Designing a minibinder against a BON domain-containing protein

The target was a BON domain-containing protein from an Acidobacteriota bacterium.

Target sequence: MKNLILTLAMTAALVGCSNWNRATPAPLDNAATTAEVKKNLLSDSLTGIDVDTRDGVVTLSGHLPTRDARRTAVHDASKVKGVHRVVDNIAVP

Starting binder sequence: SKNDIKKDLLDFLSDFTKEAIREAREAISAASSSGSPSAVAAIIAEVPPNIKMALDITEDLIKIIN

Predicted complex (target, then binder):
Amino acid sequence: MKNLILTLAMTAALVGCSNWNRATPAPLDNAATTAEVKKNLLSDSLTGIDVDTRDGVVTLSGHLPTRDARRTAVHDASKVKGVHRVVDNIAVP
Amino acid sequence: SKNDIKKDLLDFLSDFTKEAIREAREAISAASSSGSPSAVAAIIAEVPPNIKMALDITEDLIKIIN
């Protein structure tokens, strides 16, 4: 039992070295994508939008004053490298 | 002008987030090579919240300008 735990830890370290270096950890990738999306939104003066990114899927939520603003927000998110889906949860009056 | 200030804030935000992510990737690579999973976990726990703080501050400043 004790040797199994040590074996699993050593195996995880070896895999971590190889796989970890080849791929950025998911929380860091998500943060990078979120930052790029948010930067694009702020560039268009679209404030008040929450951006959540998981595995290339960006979820936009919040409120914008017009449908044109919402369309712009979705576009700003979709043009970020690594985004393959945008979920539009933005409310428009 | 307001547009100049917004551009400067967005440039700062872009430079800060790119540098923070690059440094985090390098630190994770070094920690992974030395077999230190606790160091990797600490970087993952620290860097995303710092980036979020910078995003929130920049947004608040842009709201003030507008």
């Amino acid at each position: 039992m004790k040797n199994l735990i040590l074996t699993l830890a050593m195996t995880a370290a070896l895999v971590g070295c190889s796989n970890w270096n080849r791929a950025t950890p998911a929380p860091l990738d998500n943060a990078a994508t979120t930052a790029e999306v948010k930067k694009n939104l702020l560039s268009d003066s679209l404030t008040g939008i929450d951006v959540d990114t998981r595995d290339g899927v960006v979820t936009l939520s919040g409120h914008l004053p017009t449908r044109d603003a919402r369309r712009t927000a979705v576009h700003d998110a979709s043009k970020v490298k690594g985004v393959h889906r945008v979920v539009d949860n933005i409310a428009v009056p | 002008s307001k547009n100049d200030i917004k551009k400067d804030l967005l440039d700062f935000l872009s430079d800060f987030t790119k540098e923070a992510i690059r440094e985090a990737r390098e630190a994770i690579s070094a920690a992974s090579s030395s077999g230190s999973p606790s160091a990797v976990a600490a970087i993952i726990a620290e860097v995303p919240p710092n980036i979020k703080m910078a995003l929130d501050i920049t947004e608040d400043l842009i709201k003030i300008i507008n």

All structures and changes in binding described here came from computation rather than experiment.

The first design combined L13W and K63L, and it ranked far worse than the starting binder. Leu13, in the binder's first helix, had rested against target Lys39, and Lys63, in the second helix, against target Thr47. The variant could not be placed reliably on the target. A bulky indole may have crowded the interface, or leucine may have suited the polar threonine poorly, but the two effects could not be separated.

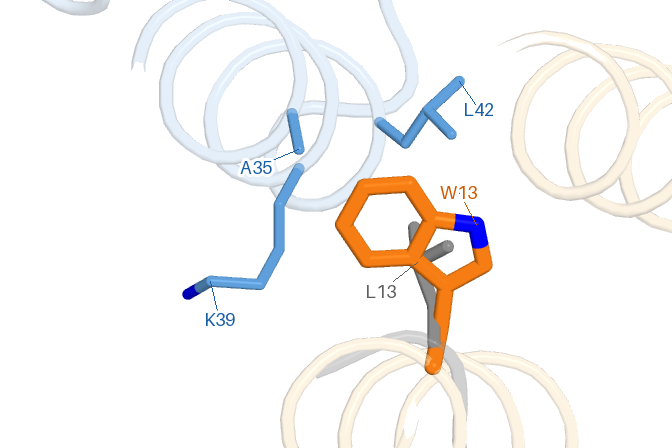
L13W laid onto the earlier pose, with the old side chain gray, the new one orange, and target Ala35, Lys39 and Leu42 blue. Only one of the repeated predictions is pictured each time, with dashes for its possible hydrogen bonds; the discussion ignores those that don't recur across predictions.

With L55I, in the second helix, computed binding went up, and this design became the running best. Leu55 had touched target Ala35 and Lys38; isoleucine kept both and added Thr34. Its branch near the backbone may have fitted this stretch of target helix more closely. The binder also shifted, bringing its Lys6, Leu10 and Pro48 against target Ser43, Lys39 and Leu28, respectively. In exchange, binder Ala24 drew away from target Leu28, and binder Arg25 lost a salt bridge to target Asp29.

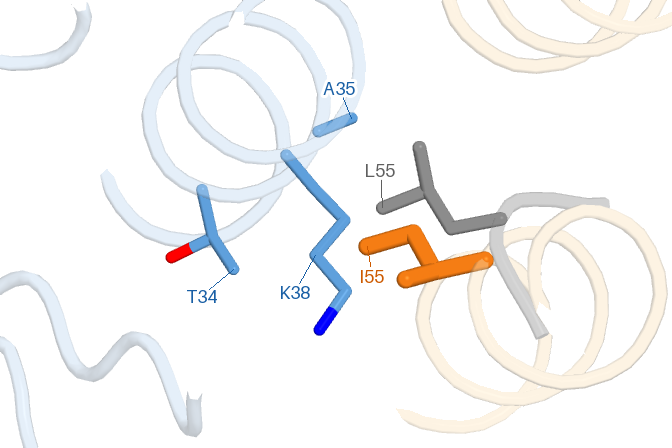
L55I beside target Thr34, Ala35 and Lys38.

Adding I21L and G35P weakened the modelled interaction. Leucine at position 21, in the first helix, met target Leu28 and Ala32 as isoleucine had, while binder position 35, in a loop, made no lasting contact in either form. The pose moved, however, costing binder Lys6 its packing against target Ser43 and binder Arg25 its hydrogen bond to target Thr24. Either the altered branching or a stiffer loop could have been responsible.

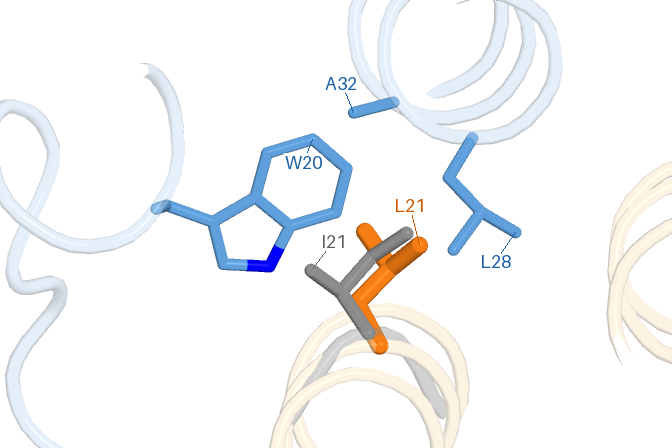
I21L near target Trp20, Leu28 and Ala32, with the old binder laid onto the new pose.

The mutation S14E left the ranking about where it was and was not kept. Ser14, in the first helix, had lain against target Lys39, and glutamate added a salt bridge to that contact. Meanwhile the binder shifted, and its Arg25 lost the hydrogen bond to target Thr24. An exposed ion pair often gains little over interactions with water, which may explain the lack of benefit.

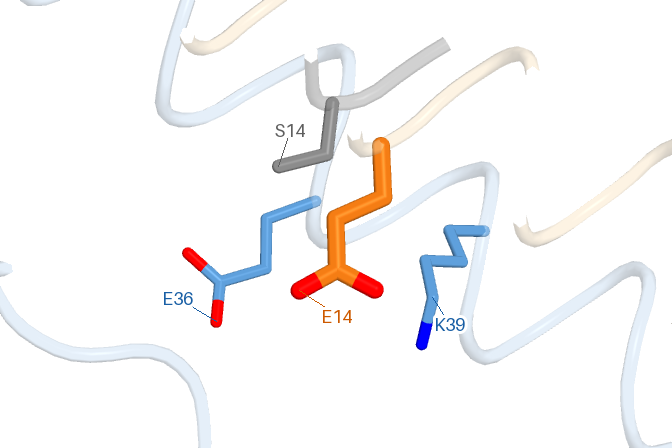
S14E beside target Glu36 and Lys39.

A design carrying I21V ranked worse than the running best. Valine is one carbon smaller than isoleucine, and it only grazed target Leu28 and Ala32. In the shifted pose, binder Ala24 and Arg25 settled against target Leu28 and Thr24, respectively, but apparently did not compensate. This nonpolar patch seemed to need the reach of isoleucine.

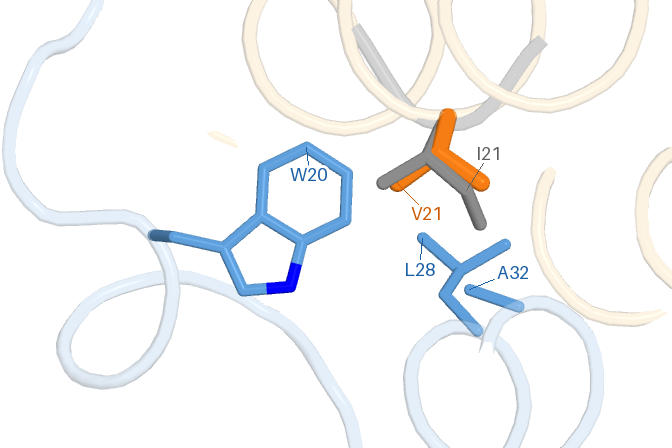
I21V near target Trp20, Leu28 and Ala32, with the old binder laid onto the new pose.

When S29E and A39K were made together, the modelled interaction got stronger, and both joined L55I in the running best. Ser29, in the first helix, had no regular partner, whereas glutamate brushed target Asn21 and Arg22 in an adjusted pose. Binder position 39, in the second helix, stayed clear of the target. Attraction between glutamate and arginine was plausible, as was an effect of lysine on the binder itself, but neither mutation was tested alone.

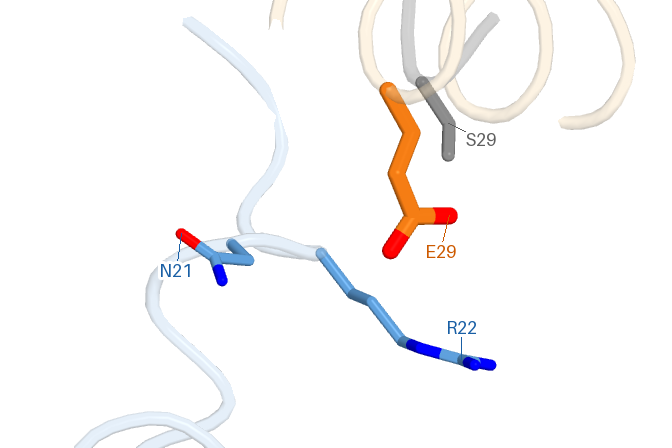
S29E beside target Asn21 and Arg22.

Computed binding went up with L9A, which was also carried forward. Neither leucine nor alanine at this first-helix position made persistent contact with the target, so the contacts did not explain the gain. The pose did shift, and the smaller side chain may have let the binder's helices settle differently.

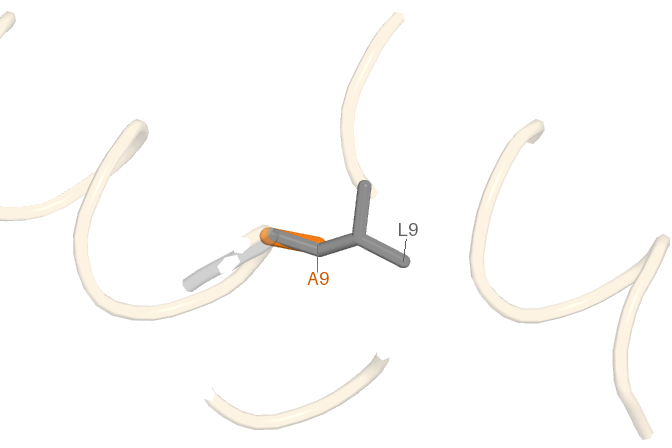
L9A, with no target residue close enough to be drawn.

The next design added D60N to the running best, now carrying L9A, S29E, A39K and L55I, and ranked about the same. Position 60, in the second helix, did not engage the target with or without its negative charge. Binder Ile28 gained a contact with target Pro25 to no evident advantage, and the mutation was dropped.

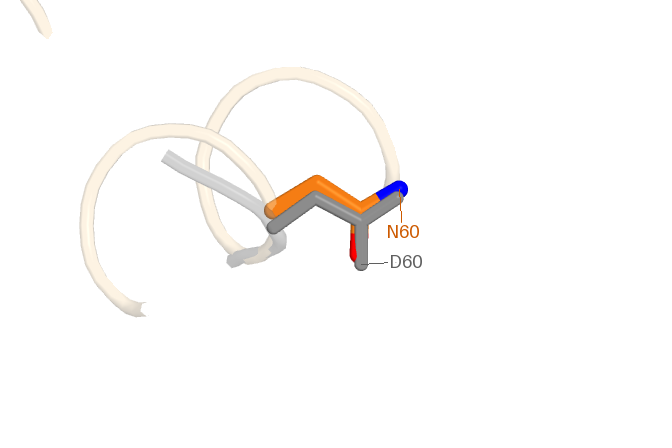
D60N, with no target residue near enough to appear.

With E59M, the modelled interaction got much weaker. Glu59, in the second helix, had formed a salt bridge with target Lys38 and a hydrogen bond to the backbone of target Gly48, while lying against Leu42 and Thr47. Methionine touched target Lys38, Leu42 and Thr47 in a shifted pose but made neither polar interaction. This suggested that the site depended on the carboxylate, which a nonpolar chain of similar length could not replace.

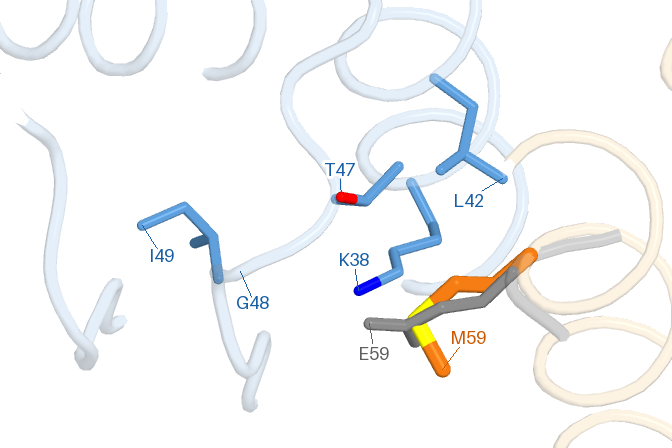
E59M among target Lys38, Leu42, Thr47, Gly48 and Ile49.

The pair E29D and I55K sent computed binding sharply down, and no dependable pose emerged. Binder Glu29 had only skimmed target Asn21, whereas binder Ile55 had sat against target Thr34, Ala35 and Lys38. Placing a positive charge in that packed site, beside a target lysine, seemed the likelier cause, although the shorter acid at position 29 could have contributed.

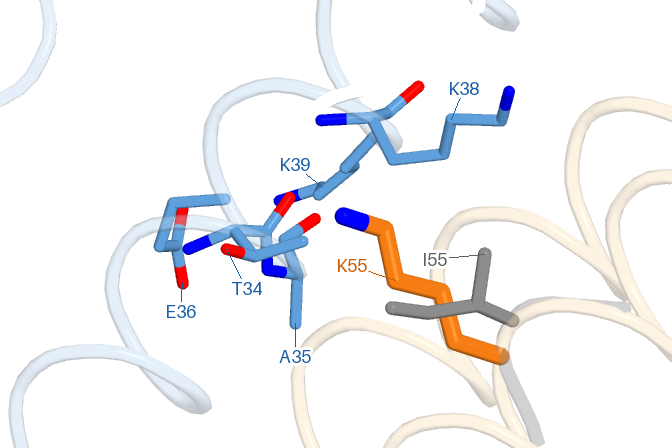
I55K laid onto the earlier pose, near target Thr34, Ala35, Glu36, Lys38 and Lys39.

A design with A24K and V40A ranked far worse. Ala24, in the first helix, had lightly touched target Leu28, and Val40, in the second, had done the same with target Trp20. Neither replacement held its contact, and binder Pro48 also parted from target Leu28. These losses looked small for so large a fall, so one or both mutations may also have disturbed packing between the binder's helices.

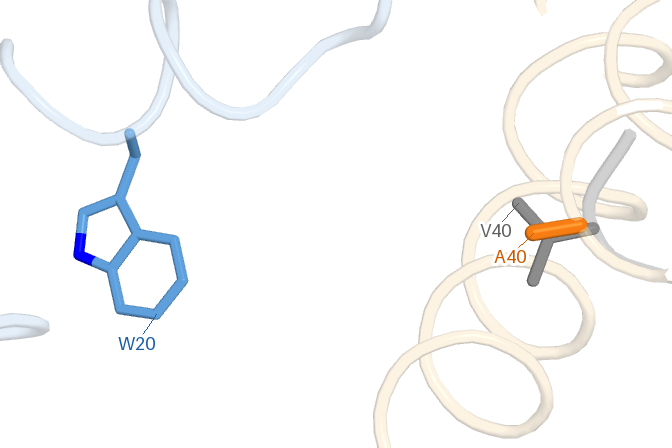
V40A beside target Trp20.

Combining V40A with I44E made the modelled interaction far weaker. Ile44, in the second helix, had covered target Pro25 and Pro27, and binder Val40 had just reached target Trp20. The variant's position on the target was too uncertain to assign contacts. Proline rings offer a carboxylate no charged partner, which could explain the result, but V40A had now appeared in two poorly ranked designs and might have shared the blame.

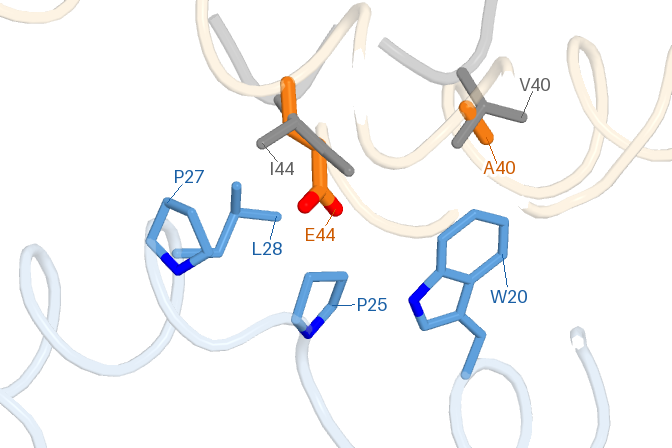
I44E and V40A laid onto the earlier pose, near target Trp20, Pro25, Pro27 and Leu28.

After S14D and P48I were introduced, computed binding went down. Binder Asp14 formed a salt bridge with target Lys39 but lay near the like charge of target Glu36. Pro48, in the second helix, had fitted against target Pro27, Leu28 and Ala31, of which isoleucine retained only Pro27. As the pose moved, binder Leu10, Thr17 and Val47 lost contact with target Lys39, Ala32 and Leu28, respectively, though binder Ala24 gained one with Leu28. Binder Lys18 also approached target Lys39. Both repulsion and looser packing may have mattered.

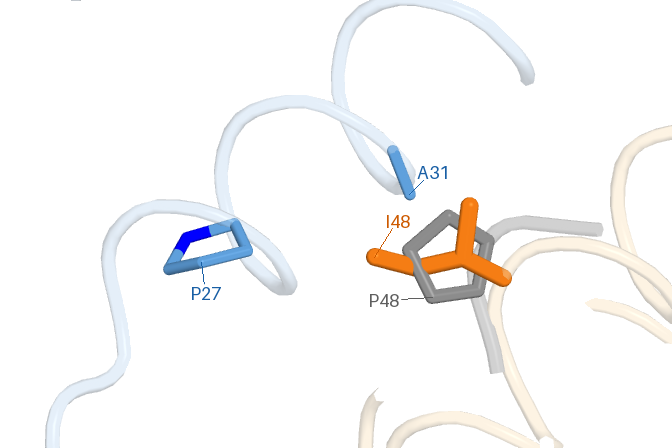
P48I near target Pro27 and Ala31, with the old binder laid onto the new pose.

The mutations S32D and I62T together ranked worse than the running best. Aspartate gave up the faint contact that Ser32, in the first helix, had made with target Trp20. Ile62, in the second helix, had pressed against target Leu42, while the smaller, polar threonine scarcely reached Leu42 and Thr47. Reduced hydrophobic contact was a reasonable explanation, though neither change was isolated.

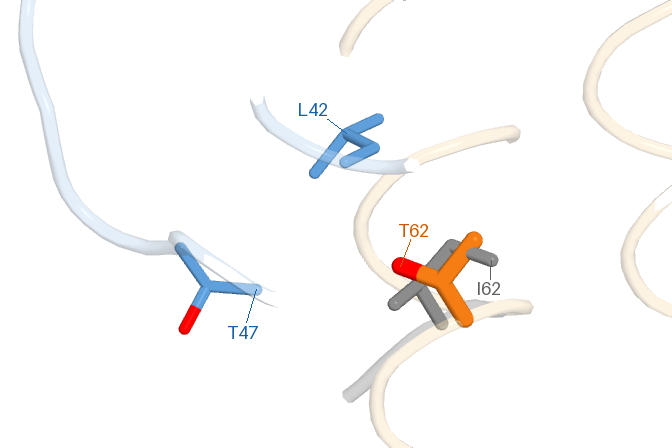
I62T beside target Leu42 and Thr47.

With K6N and I44F, computed binding fell steeply, and the complex had no reliable arrangement. Lys6, in the first helix, had hydrogen-bonded to target Ser45 and the backbone of target Ser43, which the shorter asparagine might not reach. At binder position 44, a rigid aromatic ring might not fit target Pro25 and Pro27 as isoleucine had. This design alone could not distinguish the two.

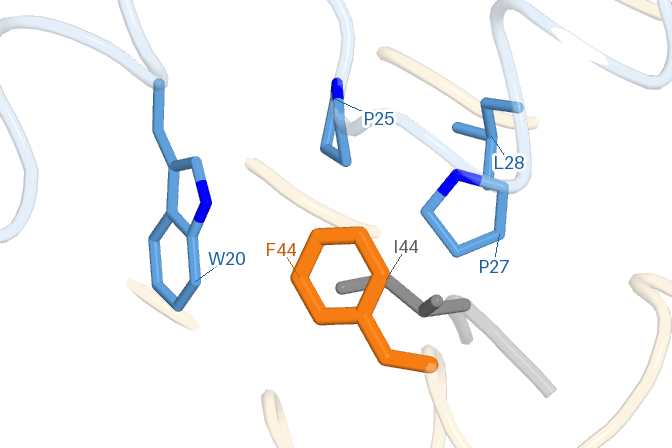
I44F laid onto the earlier pose, near target Trp20, Pro25, Pro27 and Leu28.

S14E was tried again, now on the updated running best, and computed binding was essentially unchanged. Glutamate again formed a salt bridge with target Lys39, and binder Ile28 picked up target Pro25. The extra ion pair had brought no clear gain in either background, and serine stayed.

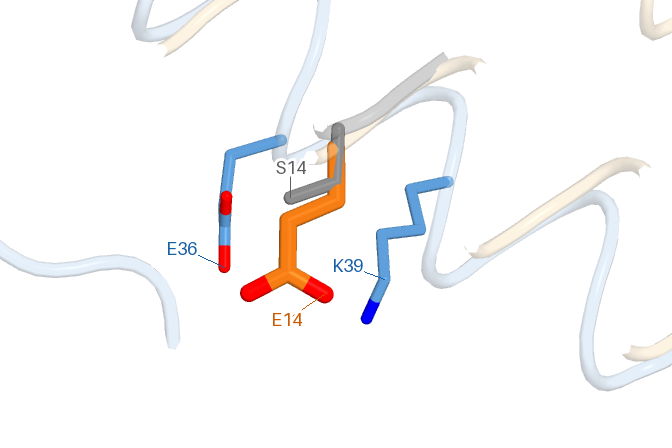
S14E with target Glu36 and Lys39.

On its own, I44F ranked far worse than the running best. Phenylalanine left target Pro25 and Pro27 and lay against Leu28 instead. The binder shifted, its Ala24 meeting target Leu28 and its Thr17 leaving target Ala32. The mutation was therefore damaging even without K6N, suggesting that the two prolines required a particular shape as well as a nonpolar partner.

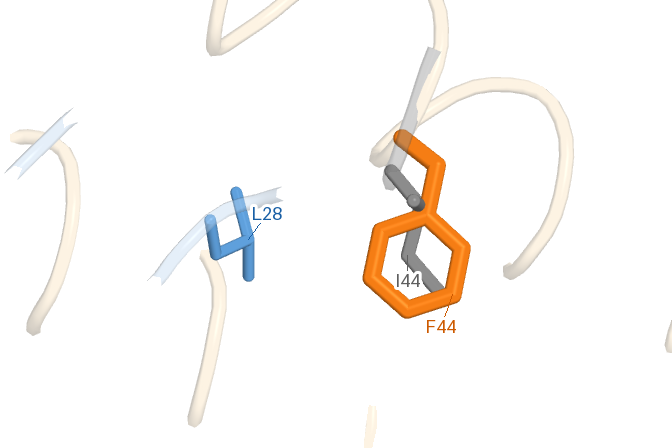
I44F near target Leu28, with the old binder laid onto the new pose.

The best design overall carried L9A, S29E, A39K and L55I. It ranked far better than the start, and its interface was predicted with confidence.

Final binder sequence: SKNDIKKDALDFLSDFTKEAIREAREAIEAASSSGSPSKVAAIIAEVPPNIKMAIDITEDLIKIIN

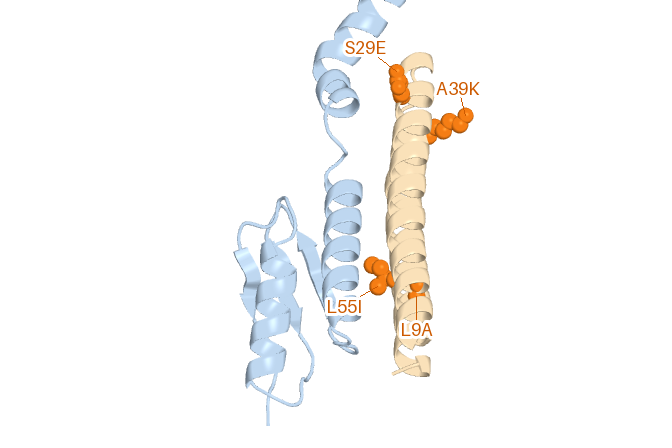
The whole final complex, with the target pale blue, the binder pale orange, and the side chains changed from the start as orange spheres.

For this target, the predictions favored two binder helices presenting closely fitted, mostly aliphatic side chains: Ile44 on target Pro25 and Pro27, Ile21 on target Leu28 and Ala32, and Ile55 on target Thr34, Ala35 and Lys38. Binder Pro48, Ile62 and Leu13 extended that surface, although they were changed only in paired mutations. The clearest polar requirement was binder Glu59, linking target Lys38 and the Gly48 backbone, while binder Lys6 supplied hydrogen bonds to target Ser43 and Ser45. Outside the main interface, binder Ala9 and the pairing of Glu29 with Lys39 were preferred.

The predictions disfavored an aromatic ring at binder position 44, a shorter side chain at 21 and loss of the carboxylate at 59. Less directly, they argued against charges at the packed positions 44 and 55 and against the designs that trimmed binder Val40. An added salt bridge from position 14 to target Lys39 offered no clear advantage.